# Design review: a helical minibinder for a hemerythrin-like metal-binding protein

The target is a hemerythrin-like metal-binding protein from Thermodesulfobacteriota, and the sequence shown may be one domain of it. Proteins of this family are typically helical bundles that hold a metal, often iron. No binding was measured for this document: structures and outcomes alike are computed predictions.

Target sequence: MEAILWKPCYCVGHCLIDRQHQELVHLVNFMIQKVSEQCPKPVIDAILIKLINYAERHFTDEEEVMRTINYPELEAHQKEHERLVMEVFNFKDAFDKGKVTKFDLLEFLKDWLLDHVINEDLRLKKYFL

## The site and the starting design

The site is almost entirely helical. One stretch, from P40 to R57, mixes small and greasy residues (V43, A46, I47, I49, I52) with charged and polar ones (K41, D45, K50, N53, E56, R57). A second, from E82 to D96, offers V85, M86 and F89 between E82, K92, D93 and D96.

The binder is a 64-residue minibinder with two helices. Helix 1 lies mostly along the target's second stretch and reaches P42 and A46 near its far end. Helix 2 follows the first stretch. Each step below is compared with the parent, meaning the best design so far.

Starting binder: SLLEEMAEFAEREFENGMEEFQEAIREAEEKGDDERTRMLRRYRNMFMEDYYSLIRRLREKMAQ

Predicted starting complex, target first:
């Protein structure tokens, strides 16, 4: 599976948010590498919990930024963040039960990050001129 | 609440992951594979640290 390439169009224009999105990309790419190296499952689990931990921290920081700028959709965005974290846990549960493969997990994480985490935050661009 | 569900999942994942680490470490130790044993212990320590950080933040959010 190919690594995610960072693109300038992913930037929302906020230094902290953009740096944290880049770190999330790095964590997903690190997991892609470890899966390709056939690392044992506990190692994959450790990287996954690190990803979830960082994502949760990122969501908390982002919500604080949104509160500071008086973002009108803050409550809805907070609910979306909770859903996104639960989505990773639910997919992990399916993976543990043998319902999805390691490849399915990686593809899910790429889509989760690009389509839901990064893409939803592009609505923030107009607040950071 | 969804925050409570996330905390419950995180705690279950911690328990499962610790069991898997202990088994993998025991197997590496039985084989005398010092490099693999050291690698597994490093990732186990990372796993524990990240879990505690995550569950602390989730519990703080539930208290708000």
């Amino acid at each position: 599976m190919e690594a995610i390439l960072w693109k300038p169009c992913y930037c929302v224009g906020h230094c902290l948010i953009d740096r944290q999105h880049q770190e999330l990309v790095h964590l997903v790419n690190f997991m892609i590498q470890k899966v390709s190296e056939q690392c044992p499952k506990p190692v994959i689990d450790a990287i996954l919990i690190k990803l979830i931990n960082y994502a949760e921290r990122h969501f908390t920081d982002e919500e604080e930024v949104m509160r500071t700028i008086n973002y009108p959709e803050l409550e809805a965005h907070q609910k979306e963040h909770e859903r996104l974290v639960m989505e990773v846990f639910n997919f992990k549960d399916a993976f543990d039960k043998g319902k999805v493969t390691k490849f399915d997990l990686l593809e899910f994480l790429k889509d989760w990050l690009l389509d839901h985490v990064i893409n939803e935050d592009l609505r923030l661009k107009k607040y950071f001129l | 609440s969804l925050l409570e569900e996330m905390a419950e999942f995180a705690e279950r994942e911690f328990e499962n992951g610790m069991e898997e680490f202990q088994e993998a470490i025991r197997e590496a130790e039985e084989k005398g594979d010092d490099e693999r044993t050291r690698m597994l212990r490093r990732y186990r320590n990372m796993f524990m640290e990240d879990y505690y950080s995550l569950i602390r933040r989730l519990r703080e959010k539930m208290a708000q």

## Step 1: L40->W

L40 sits near the start of the binder's helix 2, where it only grazes the target's P40 and V43. The replacement is a much larger aromatic side chain.

After L40->W, the binder is predicted to show a large loss in affinity relative to the parent, so the parent is kept. W40 does make fuller contact with target P40, P42 and V43, but the binder's F21 and Y43 both lose their contact with target A46. The bulk of tryptophan probably costs more in displaced neighbors than it earns itself.

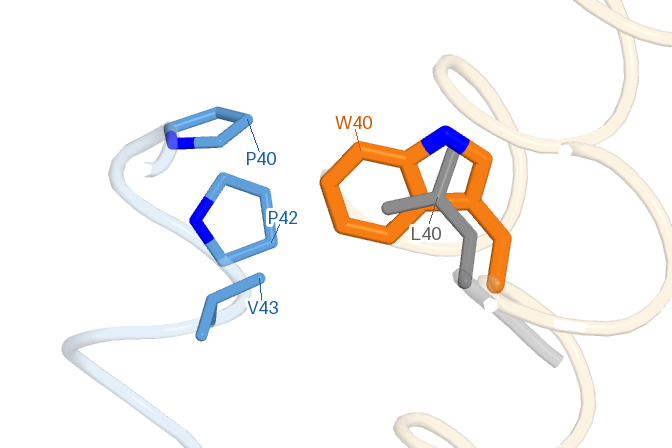
L40->W beside target residues P40, P42 and V43, with the old side chain in gray, the new one in orange and the target in blue. In every panel, a dashed line is a polar contact in that particular model; the discussion ignores those that don't recur across predictions.

## Step 2: M6->Q + Y51->F

M6, early in helix 1, lies against the target's E82, V85 and M86. Y51, in helix 2, makes only slight contact with target I49. One replacement puts a polar amide in a greasy spot; the other removes a hydroxyl.

The predicted binding outcome for M6->Q + Y51->F, with the parent as the point of comparison, is a wash, and the parent stays. Q6 hydrogen-bonds to the backbone of target E82 and touches V85, M86 and F89, while F51 is as marginal as Y51 was. The new hydrogen bond may offset the less greasy side chain.

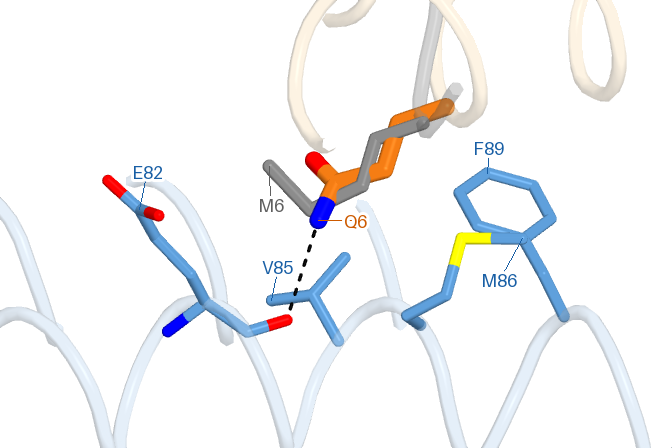
M6->Q beside target residues E82, V85, M86 and F89.

## Step 3: L2->V + K61->E

L2, in the loop before helix 1, rests on the target's E82 and M86. K61, near the end of helix 2, forms a salt bridge with target E56. The first replacement trims a greasy side chain; the second reverses a charge.

L2->V + K61->E appears, in the model, to impair binding to the target severely, and the parent is retained. V2 keeps M86 but loses E82. E61 now sits near the like-charged E56, though it hydrogen-bonds to target T60, and the binder's D50 loses its hydrogen bond to target N53. Charge repulsion is a likely contributor, but the two replacements are not separated.

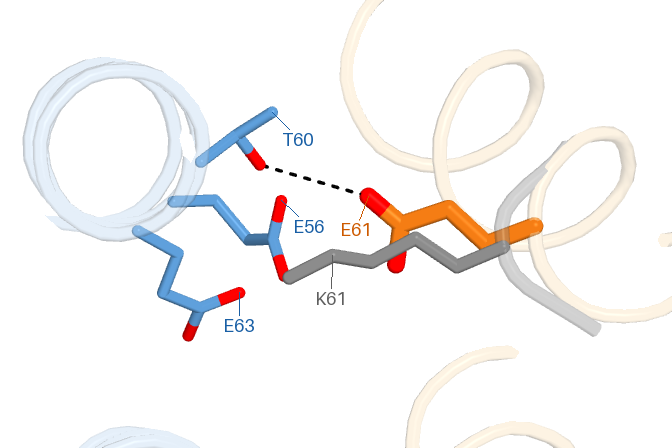
K61->E beside target residues E56, T60 and E63.

## Step 4: R36->I

R36 is at the start of helix 2, at the edge of the interface, with a glancing contact to the target's P40. Isoleucine removes its charge.

After R36->I, the binder is predicted to show parity in affinity with the parent, which is not replaced. I36 holds no lasting contact with the target. Elsewhere, the binder's M39 now meets target P40 and its L54 meets target F89. With so little at stake at position 36, a small effect is unsurprising.

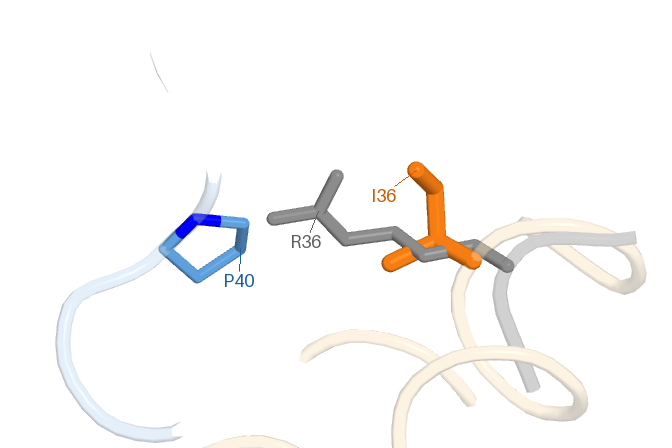
R36->I beside target residue P40.

## Step 5: R12->N

R12 is in helix 1 but has no steady contact with the target. Asparagine is shorter and uncharged.

The predicted binding outcome for R12->N, with the parent as the point of comparison, is a wash, and the parent carries on. N12 makes no steady contact either. The simplest inference is that this side chain lies outside the working interface.

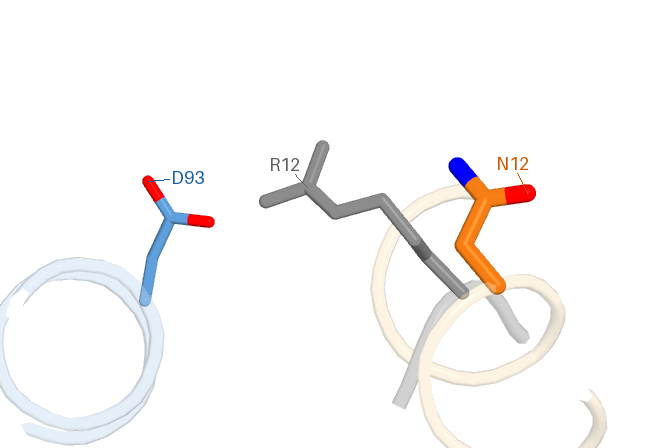
R12->N beside target residue D93.

## Step 6: L3->S

L3 opens helix 1 and makes a slight contact with the target's E82. Serine is smaller and polar.

L3->S appears to have no effect on predicted binding to the target, so the parent remains in place. S3 gives up the weak touch on E82, while the binder's L54 gains contact with target F89. Little was lost at position 3, which probably explains the small effect.

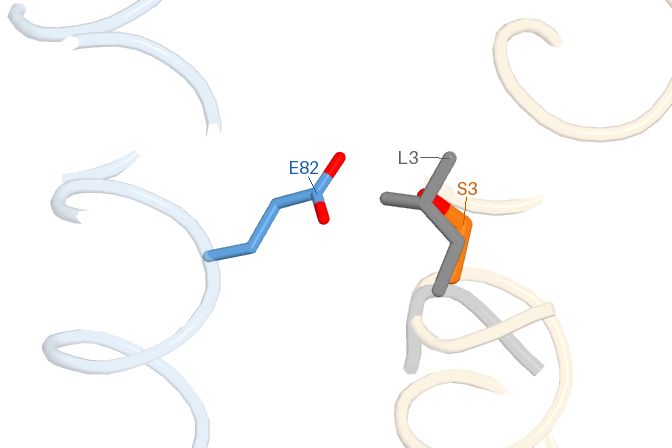
L3->S beside target residue E82.

## Step 7: Y43->R + R57->Q

Y43, in helix 2, lies over the target's V43 and A46. The binder's R57, further along that helix, hydrogen-bonds to the side chain and backbone of target N53, pairs with target E56 and stacks against the target's own R57. The replacements put a charge in the first place and remove one from the second.

After Y43->R + R57->Q, the binder is predicted to show a large loss in affinity relative to the parent, which is kept. The model does not settle on a trustworthy placement for the complex, so no new contacts can be read. Losing an aromatic group and a salt bridge together could plausibly do this, but their shares are unknown.

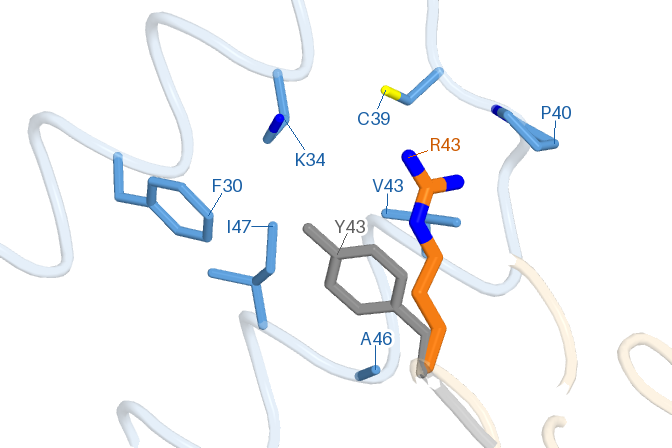
Y43->R, with the variant laid onto the earlier design's pose, beside target residues F30, K34, C39, P40, V43, A46 and I47.

## Step 8: A10->W

A10 is a small residue on the target-facing side of helix 1, in contact with the target's F89. Tryptophan is the largest side chain available.

The predicted binding outcome for A10->W, with the parent as the point of comparison, is a heavy loss, and the parent stands. W10 still meets F89, and the binder's Y43 picks up target F30. However, L2 loses target E82, and M6 loses V85 and M86. The likely reason is size: the ring seems to need room that its neighbors were using.

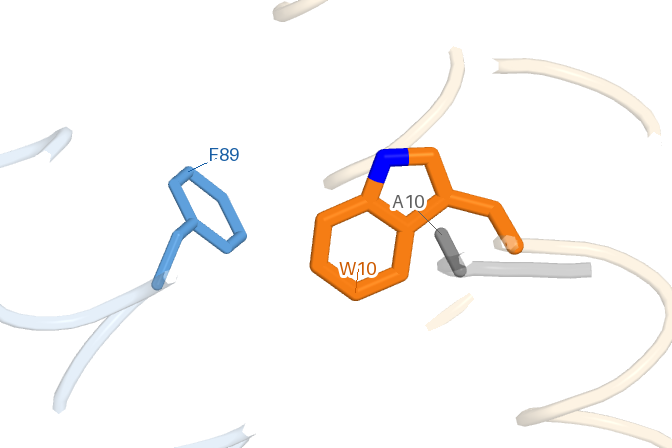
A10->W beside target residue F89, with the old binder laid onto the new pose.

## Step 9: Y43->V

Y43 is again the site, with its contacts to the target's V43 and A46. This time the replacement is greasy but much smaller, and not aromatic.

Y43->V appears, by prediction, to impair binding to the target severely, leaving the parent unchanged. The binder's V43 reaches the target's V43 but no longer A46, and the binder's M46 also loses target A46. A small side chain probably leaves this surface poorly covered.

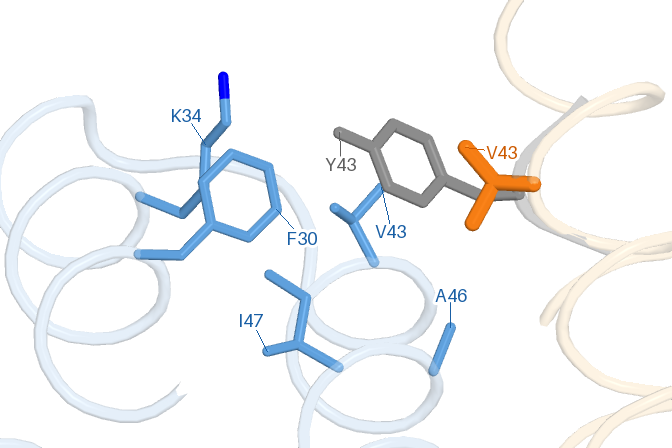
Y43->V beside target residues F30, K34, V43, A46 and I47.

## Step 10: L2->I + F9->P

L2 touches the target's E82 and M86, and F9, in helix 1, touches M86 and F89. One replacement only reshapes a greasy side chain. The other removes an aromatic ring and places proline, usually a poor fit inside a helix.

After L2->I + F9->P, the binder is predicted to show parity in affinity with the parent, which remains the reference. I2 keeps both contacts, while P9 has no steady one. The binder's M6 loses target V85, A10 loses F89, and L54 gains F89. These contacts do not explain why the result is level.

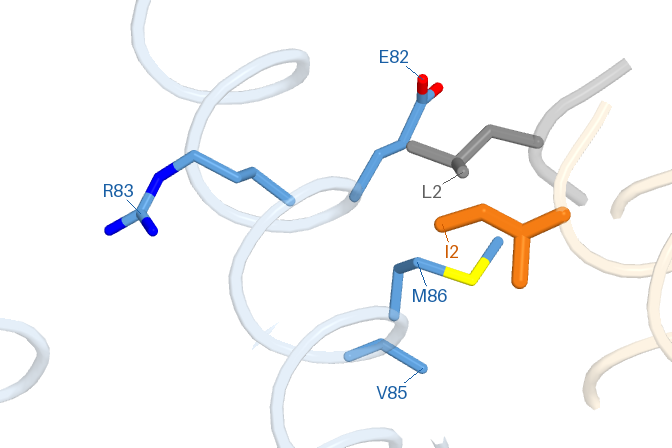
L2->I beside target residues E82, R83, V85 and M86.

## Step 11: M6->I

M6 still contacts the target's E82, V85 and M86. Isoleucine keeps the position greasy but gives it a branched shape.

The predicted binding outcome for M6->I, with the parent as the point of comparison, is a gain, and this design becomes the new parent. I6 keeps all three contacts and adds target F89, which the binder's L54 also now reaches. Q6 touched F89 too without a predicted benefit, so the better inference is that a fully greasy side chain suits this patch.

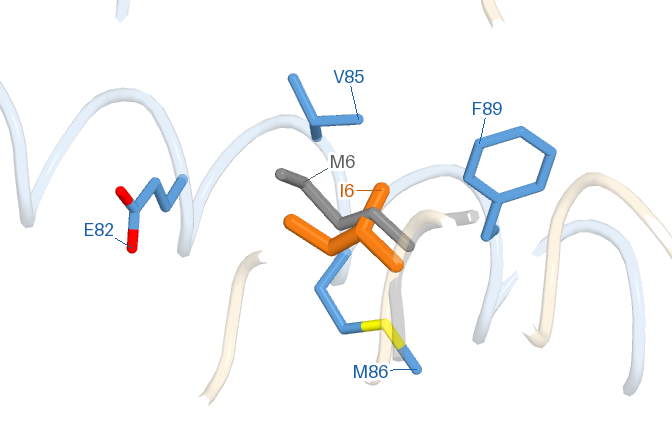
M6->I beside target residues E82, V85, M86 and F89.

## Step 12: Y43->A

In the new parent, Y43 still covers the target's V43 and A46. Alanine removes nearly all of the side chain.

Y43->A appears, in the model, to impair binding to the target, so the M6->I design remains the parent. A43 barely reaches V43 and A46. New contacts appear elsewhere, from the binder's E5 to target M86 and from R36 and M39 to target P40, but they do not make up the difference. Lost aromatic surface is the likely cause.

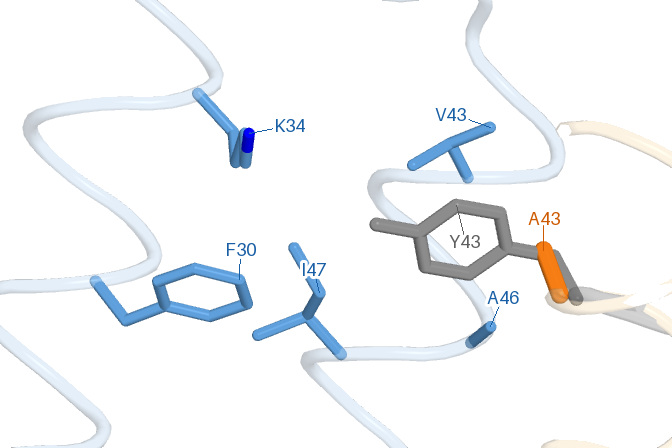
Y43->A beside target residues F30, K34, V43, A46 and I47.

## Step 13: E13->V + F21->G

E13, in helix 1, touches the target's F89 and pairs with K92, but sits near the like-charged D93 and D96. F21, further along, lies against target P42 and A46. The replacements swap a charge for a small greasy group and an aromatic ring for no side chain at all.

After E13->V + F21->G, the binder is predicted to show a gain in affinity over the parent, and both replacements are carried forward. V13 contacts F89 and K92, while G21 only brushes P42. The binder's E5 gains target M86, M39 gains P40, and L54 loses F89. Relief from the two aspartates may help, but the pair was never split, so neither replacement earns the credit alone.

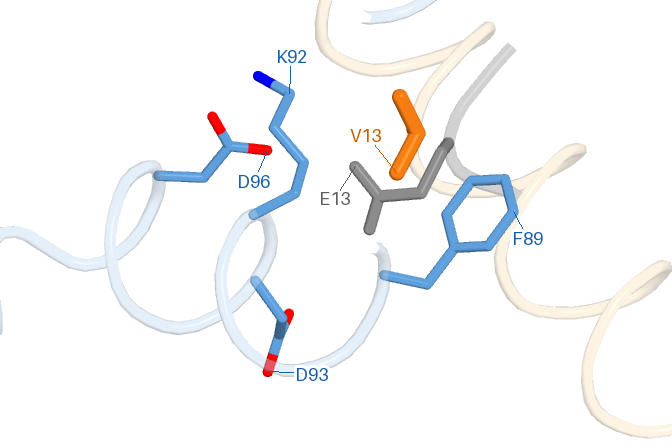
E13->V beside target residues F89, K92, D93 and D96.

## Step 14: R36->K + M39->F

R36 still makes only a slight contact with the target's P40, and M39, one turn later in helix 2, now rests on P40. Lysine keeps the charge; phenylalanine brings an aromatic ring.

The predicted binding outcome for R36->K + M39->F, with the parent as the point of comparison, is a wash, and the parent is unchanged. K36 has no steady contact, and F39 trades P40 for target V43. One greasy contact probably stands in for the other.

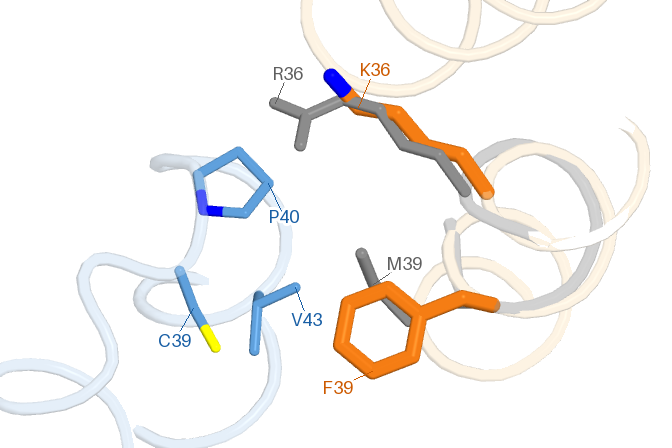
M39->F and R36->K beside target residues C39, P40 and V43.

## Step 15: V13->L

V13 contacts the target's F89 and K92. Leucine is slightly larger and equally greasy.

V13->L appears to have no effect on predicted binding to the target, and V13 stays. L13 makes the same two contacts, which suggests the extra size finds nothing new to touch.

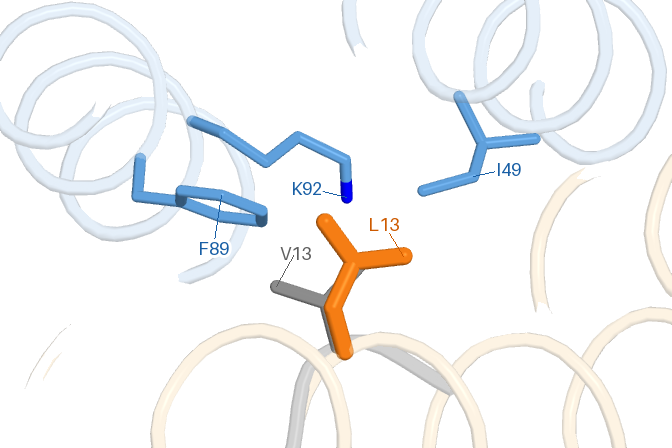
V13->L beside target residues I49, F89 and K92.

## Step 16: L2->R + D50->N

L2 again touches the target's E82 and M86. D50, in helix 2, contacts I49, pairs with target K50 and hydrogen-bonds to N53. The replacements add a positive charge at one end and remove a negative one at the other.

After L2->R + D50->N, the binder is predicted to show parity in affinity with the parent, which is retained. R2 still meets E82 and M86. N50 keeps the hydrogen bond to N53 but loses the salt bridge, and the binder's L3 and I6 lose E82. R2's charge near E82 may offset some of this, though the contacts do not prove it.

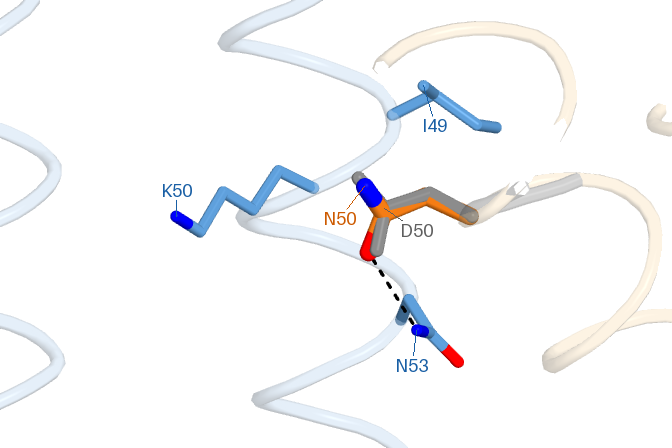
D50->N beside target residues I49, K50 and N53.

## The resulting design

The best design carries M6->I + E13->V + F21->G. It is predicted to bind far better than the starting binder, with a confidently modelled interface.

Final binder: SLLEEIAEFAERVFENGMEEGQEAIREAEEKGDDERTRMLRRYRNMFMEDYYSLIRRLREKMAQ

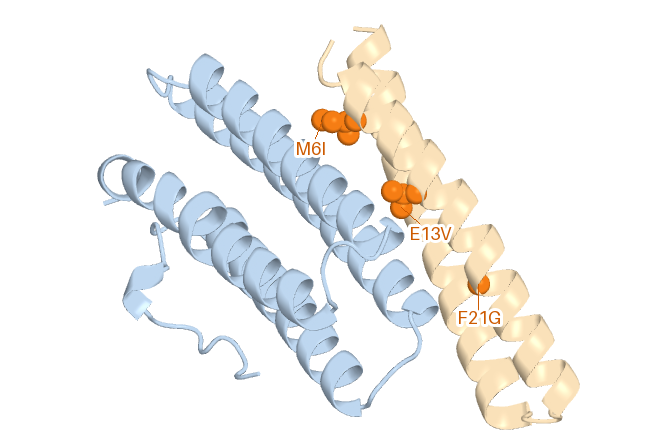
The whole final complex, with the target in pale blue, the binder in pale orange and the side chains that differ from the start as orange spheres.

## What this target wants from a binder

The predictions favor a greasy face on helix 1 against the target's V85, M86 and F89. Position 6 does best with isoleucine; glutamine there is only level with methionine. Position 13 accepts valine or leucine equally, and valine arrived in a winning pair, so the case against glutamate is suggestive rather than proven. Position 10 favors a small residue, since tryptophan is predicted to be very costly.

On helix 2, Y43 is the clearest anchor. Valine and alanine each lose alone, and arginine loses alongside a second replacement. Valine fares worse than the smaller alanine, so size alone does not set the order, but an aromatic residue over target V43 and A46 is favored. Position 40 should not be filled with tryptophan.

Toward the end of helix 2, the predictions favor keeping positive charge at R57 and K61, facing target E56. Both were tested only in pairs, so this advice is tentative. Positions 3, 12 and 36 look forgiving, and offer freedom for other design needs. Finally, a contact gained at the edge is weak evidence: L54 reaching target F89 accompanies several level results, and its loss accompanies a predicted gain.